# Nanobody swaps against a Salibacterium DUF2513 domain-containing protein

Target sequence: MNRELTRELLLLVDAVADGLLSFDLTEVTQIYLPDEDSATIDVHIDRIAESGLLQMKHDRVVGLSSAGREFLS

Starting nanobody, numbered sequentially: QVQLVESGGGLVRPGGSLRLSCAASGSTSGALIAGWYRQAPGKQRELVARIDSGGSTNYADSVKGRFTISRDNAKNAVYLQMNSLKPEDTAVYYCNALYKDGGIQRYWGQGTQVTVSS

This is the structural model for those sequences.
């Protein structure tokens, strides 16, 4: 897992989650990171989710988990 | 790299208005997401208003209808128009922005004091 890209995606999640109830992270990265390689982004999203760094409600992101926030600190 | 500087704070009477400005320097592009946060003594910092690169906005319930966030991409600036100010709006207001300059970075300004008092 690329630690730098992981950190960047978690910062994006943290910024977007403020004031939002839930969102699709793939969609958010398409909006805010349109020049990034989508296959690379998708792999990292999957790894971030599998690593338990996101707080999820059903299939949508609602913020960072405790582990995700710890990763940023 | 990017520096954010707030201005426009001050002392105002209840019912008055203030306009906060956040100027960014050192950036090559506009912010992906920019916003205003505030922190009153003894309270946690809270989001007040947010605007993204596409112009989509979000507001805290306590300020809806009274505060308006806007941006000027040509000046690389973000503004918060605060109308109908209440004593409860007293806080230090912070600008925050997320940039993509080779990597994603989140920046904070130093804060500007807003005091609403009779």
């Amino acid at each position: 897992m690329n630690r730098e890209l992981t950190r960047e995606l978690l910062l994006l999640v943290d910024a977007v989650a403020d004031g939002l109830l839930s969102f699709d992270l793939t969609e958010v990265t398409q909006i805010y990171l349109p020049d990034e390689d989508s296959a690379t982004i998708d792999v990292h999203i999957d790894r971030i989710a599998e690593s338990g760094l996101l707080q999820m409600k059903h299939d949508r992101v609602v913020g960072l988990s405790s582990a995700g926030r710890e990763f940023l600190s | 790299q990017v520096q954010l500087v707030e201005s426009g704070g001050g002392l105002v009477r209840p019912g008055g208005s203030l306009r906060l400005s956040c100027a960014a320097s050192g950036s090559t592009s506009g912010a992906l997401i920019a916003g205003w946060y505030r922190q009153a003594p003894g309270k946690q910092r809270e989001l007040v208003a947010r605007i993204d690169s596409g112009g989509s906005t979000n507001y805290a319930d306590s300020v809806k209808g009274r505060f308006t966030i806007s941006r000027d991409n040509a000046k690389n600036a973000v503004y918060l128009q605060m109308n109908s100010l209440k004593p409860e709006d007293t806080a230090v207001y912070y600008c925050n922005a997320l940039y993509k300059d080779g990597g994603i970075q989140r920046y904070w300004g130093q804060g500007t004091q807003v005091t609403v008092s009779s």

All structures and binding effects described here were predicted by a model, and none was measured experimentally.

## I33L and N58R

Predicted affinity fell with I33L in CDR1 and N58R in CDR2. In the starting binder, Ile33 lay against target Tyr32, and Asn58 hydrogen-bonded to the backbone of target Gly19. The mutant could not be placed reliably, leaving its contacts unknown, and the starting design remained the running best.

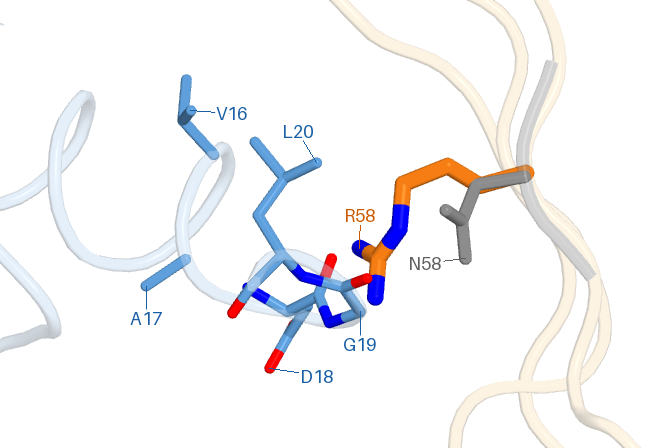
N58R overlaid on the earlier pose near target Asp18 and Gly19, with the old side chain gray, the new one orange and target residues blue. Dashes in these pictures mark polar contacts in a single prediction; the text goes by what most predictions agree on, which may be fewer bonds.

## I33T, R50A, L98R and K100S

Combining I33T, R50A, L98R and K100S brought a large predicted loss. Binder Arg50 had hydrogen-bonded to the target backbone at Ala15, Val16 and Asp18, while Lys100 had paired with target Glu36. No dependable pose emerged, but losing these groups and putting a charge where Leu98 had met target Leu12 and Ala15 were plausible costs.

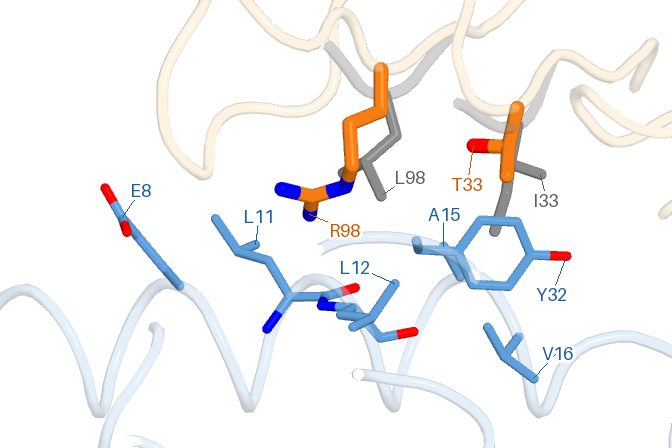
L98R and I33T overlaid on the earlier pose near target Leu12, Ala15 and Tyr32.

## R50T, G102R, I104L and R106Y

The mutant carrying R50T, G102R, I104L and R106Y was computed to be unfavorable. In CDR3, Ile104 had rested on target Glu8, Leu11 and Leu33, and Arg106 had formed salt bridges with target Asp14 and Asp18. Tyrosine lacks the charge for those bridges, although the uncertain pose and accompanying swaps obscured the cause.

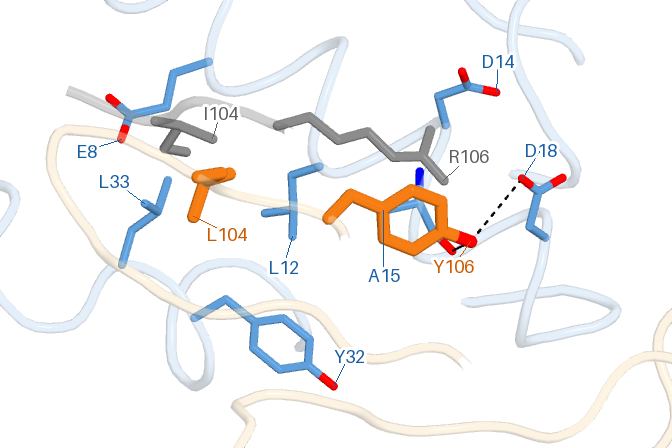
I104L and R106Y near target Glu8, Asp14, Asp18 and Leu33.

## I33V and G103D

Together, I33V and G103D were expected to hurt. Valine shortened the binder side chain facing target Tyr32, and aspartate added negative charge where Gly103 had grazed target Glu8. Looser packing and repulsion were both possible, but the mutant's placement was too uncertain to tell.

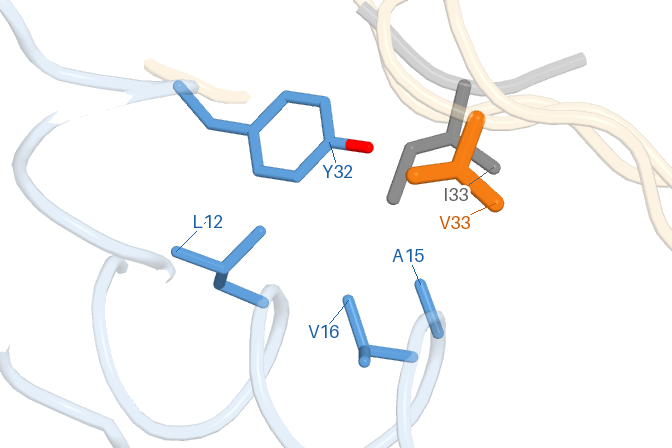
I33V near target Ala15, Val16 and Tyr32.

## L98M

On its own, L98M was predicted to weaken binding. Leu98 in CDR3 had sat against Leu12 and Ala15 on a target helix. Methionine's contacts were unresolved, but since it is also nonpolar, the result suggested that leucine's branched shape mattered.

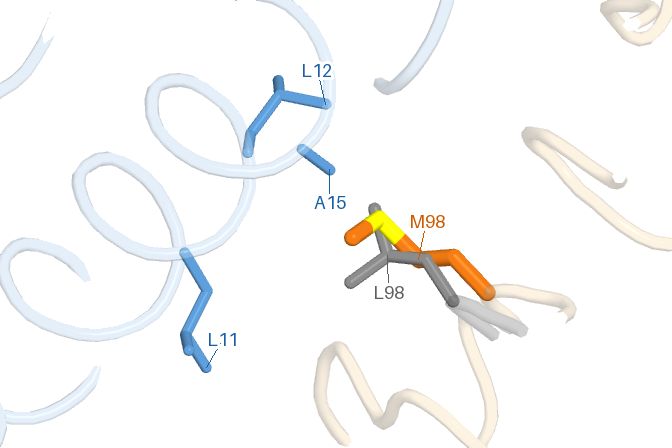
L98M beside target Leu11, Leu12 and Ala15.

## R50A and L98V

Pairing R50A with L98V gave a predicted loss. Alanine removed the binder group that donated hydrogen bonds to the target backbone, and valine offered less reach toward target Leu12. Either could have contributed, and no reliable structure distinguished them.

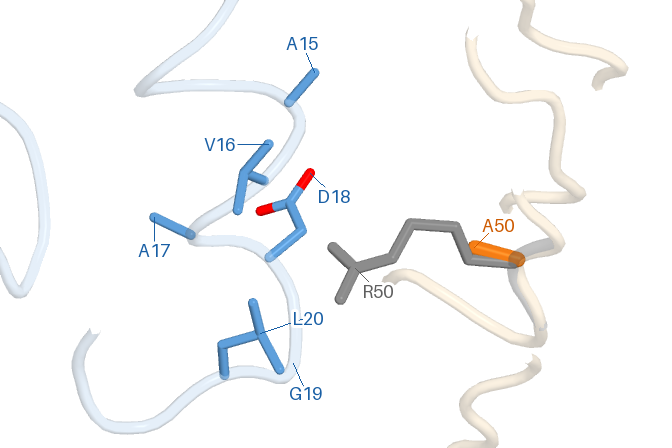
R50A overlaid on the earlier pose near target Ala15, Val16 and Asp18.

## R106I

Predicted affinity fell with the single swap R106I. Binder Arg106 had touched target Ala15 while pairing with Asp14 and Asp18. The new arrangement was uncertain, but a hydrocarbon side chain probably made a poor partner for this acidic patch.

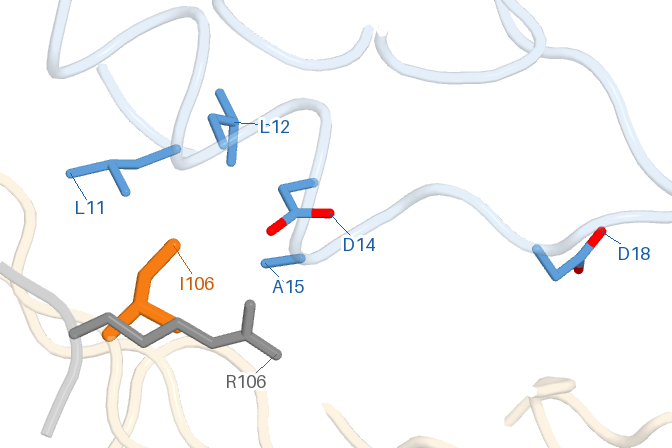
R106I near target Asp14, Ala15 and Asp18.

## G54L

G54L in CDR2 was computed to be favorable, and this mutant became the running best. Gly54 had made no persistent target contact, whereas leucine brushed target Ile31. A little nonpolar contact may have helped, though so light a touch did not fully explain the gain.

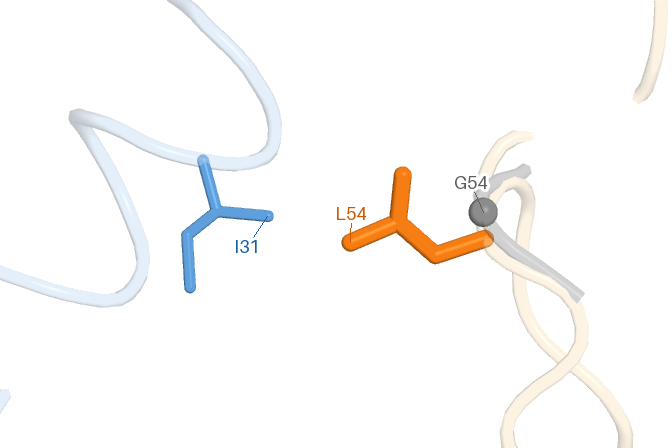
G54L beside target Ile31.

## R50M and K100F

Against the new running best, R50M with K100F was predicted to weaken binding sharply. Binder Arg50 had hydrogen-bonded to the backbone of target Ala15 and Val16, and Lys100 had lain along target Leu33 while pairing with Glu36. The mutant had no trustworthy pose, and its replacements offered bulk without the chemistry for those polar interactions.

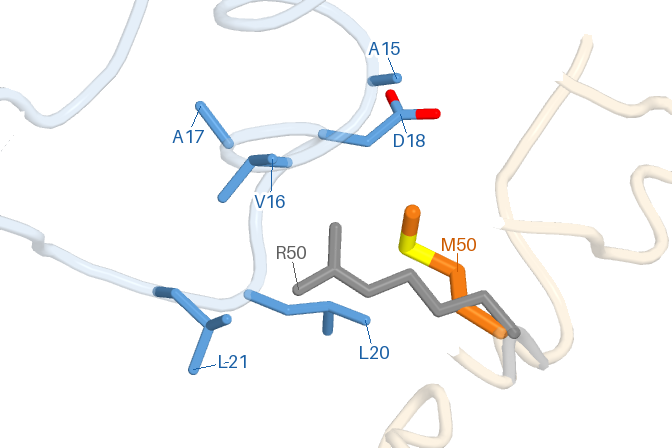
R50M overlaid on the earlier pose near target Ala15, Val16 and Leu21.

## D52H

A large predicted loss followed D52H. Asp52 in CDR2 had both packed against target Tyr32 and hydrogen-bonded to it. Histidine could not be positioned with confidence, but its larger, usually neutral ring presumably fitted poorly where a compact carboxylate had been.

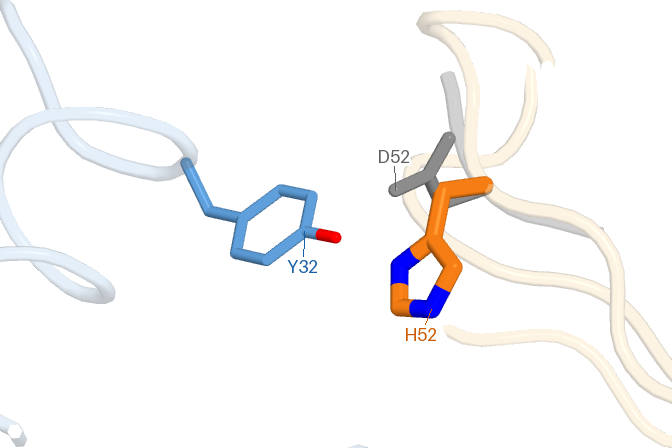
D52H overlaid on the earlier pose beside target Tyr32.

## R50V

R50V alone was computed to be strongly unfavorable. Binder Arg50 had combined hydrogen bonds to the target backbone with packing against target Val16 and Leu21. Although the new contacts were unknown, this isolated swap supported a need for arginine's length and hydrogen-bond donors, both absent from valine's side chain.

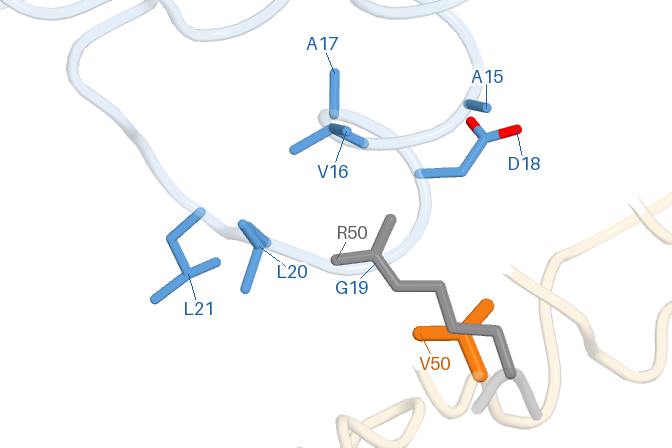
R50V near target Ala15, Val16 and Leu21.

## D52N and Y59V

With D52N and Y59V, predicted affinity fell steeply. Asparagine kept the size of binder Asp52 but changed its charge and hydrogen-bonding pattern, while Tyr59 had only skimmed target Leu20. Disturbed bonding to target Tyr32 seemed the likelier cause, though the swaps were not separated and the pose was unreliable.

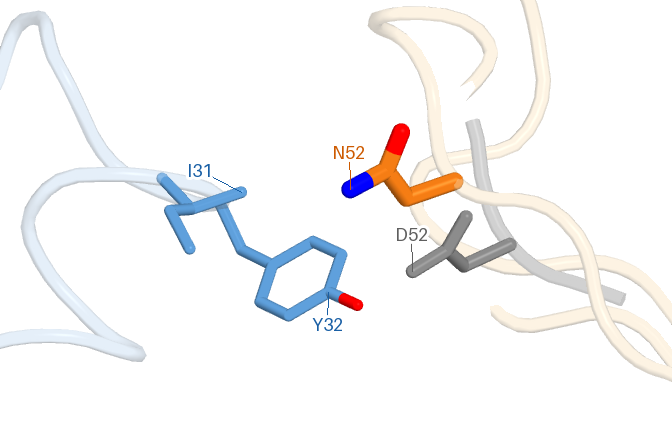
D52N near target Ile31 and Tyr32.

## N58V and G103R

N58V with G103R was predicted to strengthen binding, and both swaps were carried forward. Binder Val58 rested on target Gly19, whereas Asn58 in the running best had met target Leu20. Arg103 replaced glycine's faint touch on target Glu8 with a salt bridge to target Glu4, despite lying near the like-charged target Arg7.

Elsewhere, binder Gln105 and the Ile104 backbone gained hydrogen bonds to target Arg7, and Arg50 regained its bond to the target Asp18 backbone. These additions apparently outweighed the loss of Ile33 packing against target Val16 and of the Arg106 bridge to target Asp18. Neither swap could be credited alone.

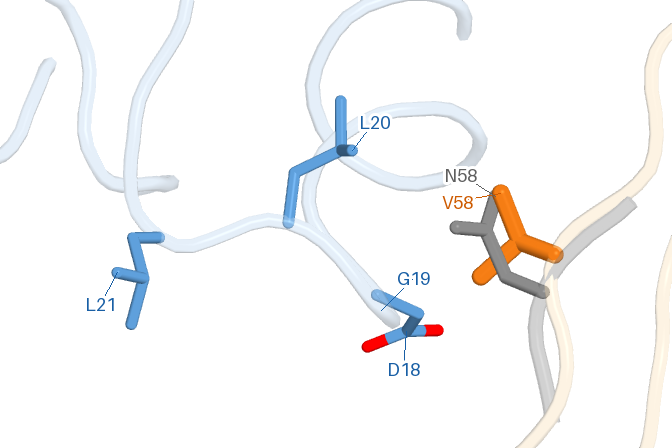
N58V near target Gly19 and Leu20.

## D52F and R106F

Introducing D52F and R106F was expected to hurt considerably. Binder Asp52 had hydrogen-bonded to target Tyr32, and Arg106 had still paired with target Asp14. Phenylalanine can supply neither interaction, a likely explanation even without a credible pose.

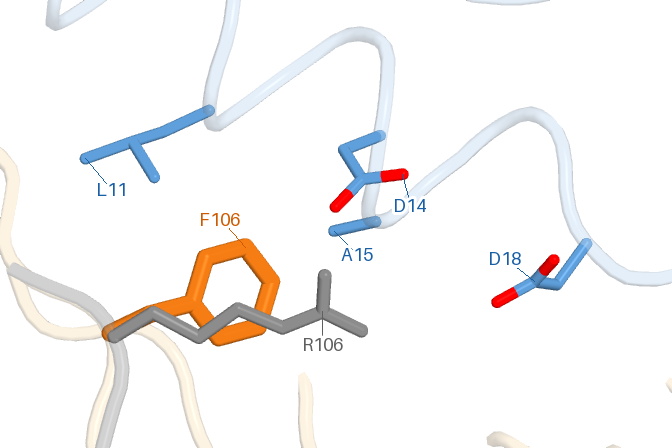
R106F overlaid on the earlier pose near target Asp14 and Ala15.

## D52E

D52E produced a large predicted loss. Glutamate kept the hydrogen bond to target Tyr32 but no longer packed against it. Binder Lys100 also lost its bridge to target Glu36, and Gln105 its bond to target Arg7, although Arg106 recovered its bridge to target Asp18. The extra methylene may have shifted the interface, suggesting that charge alone was insufficient here.

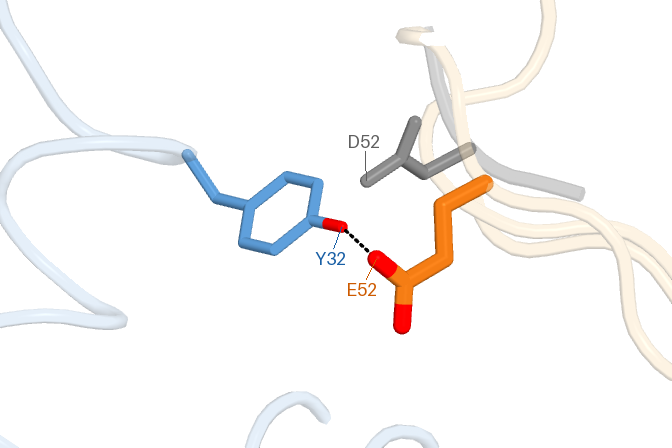
D52E beside target Tyr32.

## L54G, V58K, R103T and R106A

Predicted affinity fell markedly with L54G, V58K, R103T and R106A. These swaps removed the binder arginines paired with target Glu4 and Asp14, withdrew the leucine near target Ile31, and charged the position facing target Gly19. Lost salt bridges plausibly contributed, but the mutant's binding geometry remained undetermined.

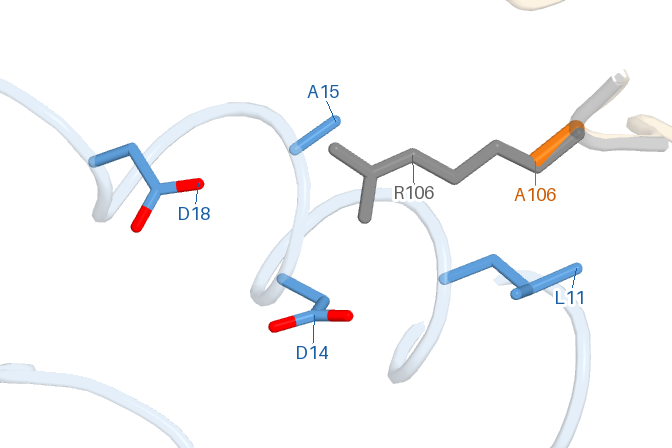
R106A overlaid on the earlier pose near target Asp14 and Asp18.

## T28L, G30D, Q105N and R106K

The combination of T28L, G30D, Q105N and R106K gave a predicted gain and became the running best. CDR1 positions 28 and 30 made no lasting target contact before or after. Binder Asn105 only grazed target Arg7, to which Gln105 had hydrogen-bonded, and Lys106 kept the bridge to target Asp14 without arginine's packing on Ala15.

Binder Leu98 gained contact with target Leu11, while Ile104 lost contact with target Leu33. These mixed changes did not clearly explain the gain, but suggested that lysine could provide the positive charge at position 106.

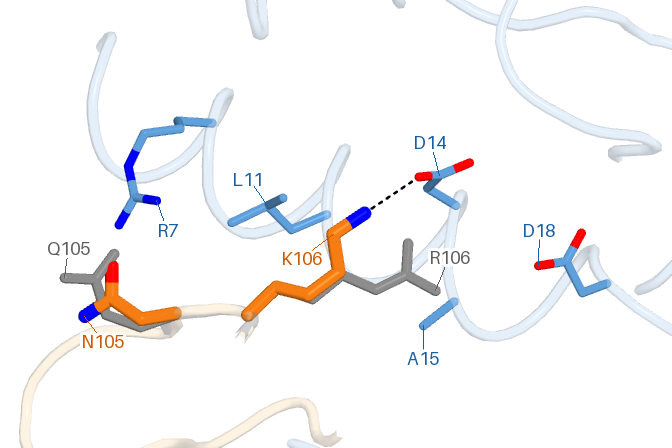
R106K and Q105N near target Arg7, Leu11 and Asp14.

## L32M and R50I

L32M with R50I was computed to be highly unfavorable. Binder Leu32 had leaned on target Tyr32, and Arg50 had bonded to the target backbone at Ala15, Val16 and Asp18. No convincing pose was found, and the result matched earlier Arg50 replacements without revealing methionine's own effect.

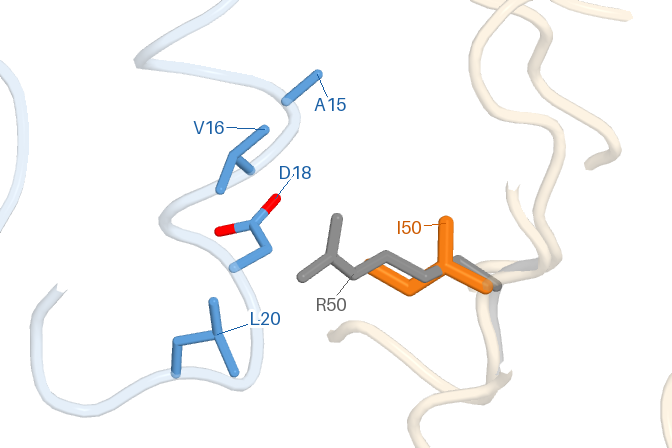
R50I overlaid on the earlier pose near target Ala15, Val16 and Asp18.

## I33T, V58F, L98F and K100G

The swaps I33T, V58F, L98F and K100G were together predicted to weaken binding greatly. Threonine added polarity where binder Ile33 had met target Ala15 and Tyr32, and glycine removed the lysine paired with target Glu36. The phenylalanines may have crowded target Gly19, Leu11 and Leu12, though the structure was too uncertain to show this.

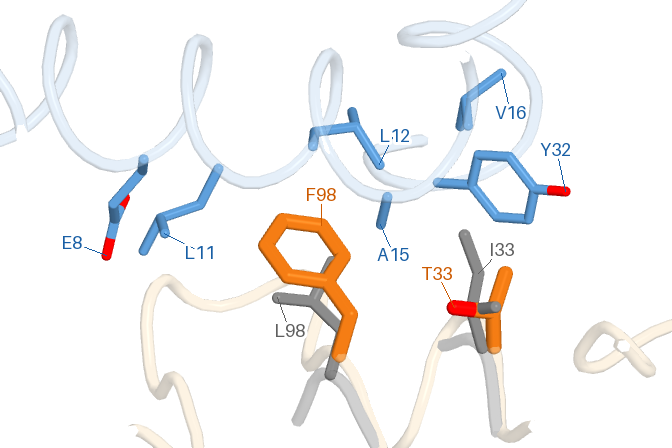
L98F and I33T overlaid on the earlier pose near target Leu11, Leu12 and Tyr32.

## The final design and what the predictions favored

The best design carried T28L, G30D, G54L, N58V, G103R, Q105N and R106K. It showed a large predicted gain over the start, with moderate confidence in its modelled interface.

Final sequence: QVQLVESGGGLVRPGGSLRLSCAASGSLSDALIAGWYRQAPGKQRELVARIDSLGSTVYADSVKGRFTISRDNAKNAVYLQMNSLKPEDTAVYYCNALYKDGRINKYWGQGTQVTVSS

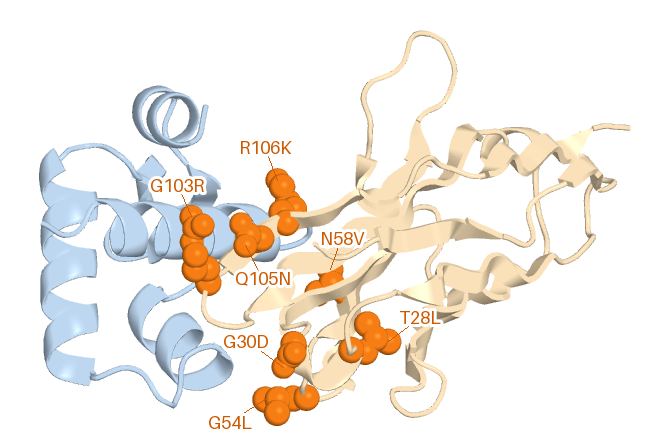
The final complex, with the target pale blue, the binder pale orange and side chains that differ from the start as orange spheres.

The predictions most clearly favored keeping binder Arg50, a long hydrogen-bond donor to the target backbone at Ala15, Val16 and Asp18, and Asp52, a short carboxylate against target Tyr32. Nonpolar support came from binder Leu32 and Ile33 on target Tyr32, Leu98 on target Leu11 and Leu12, and Ile104 on target Leu11. Framework Tyr37 and Leu47 contacted target Asp18 but were never varied.

The favored CDR3 met the target's acidic residues with positive charges: Lys100 faced Glu36, Arg103 faced Glu4, and lysine or arginine at 106 faced Asp14. Of these positions, only 106 was tested alone. Leucine at binder position 54 was favorable by itself, while Val58 was supported only alongside Arg103.

The predictions argued against replacing binder Arg50, enlarging Asp52 even to glutamate, exchanging Leu98 even for methionine, or trading the charge at position 106 for a nonpolar side chain.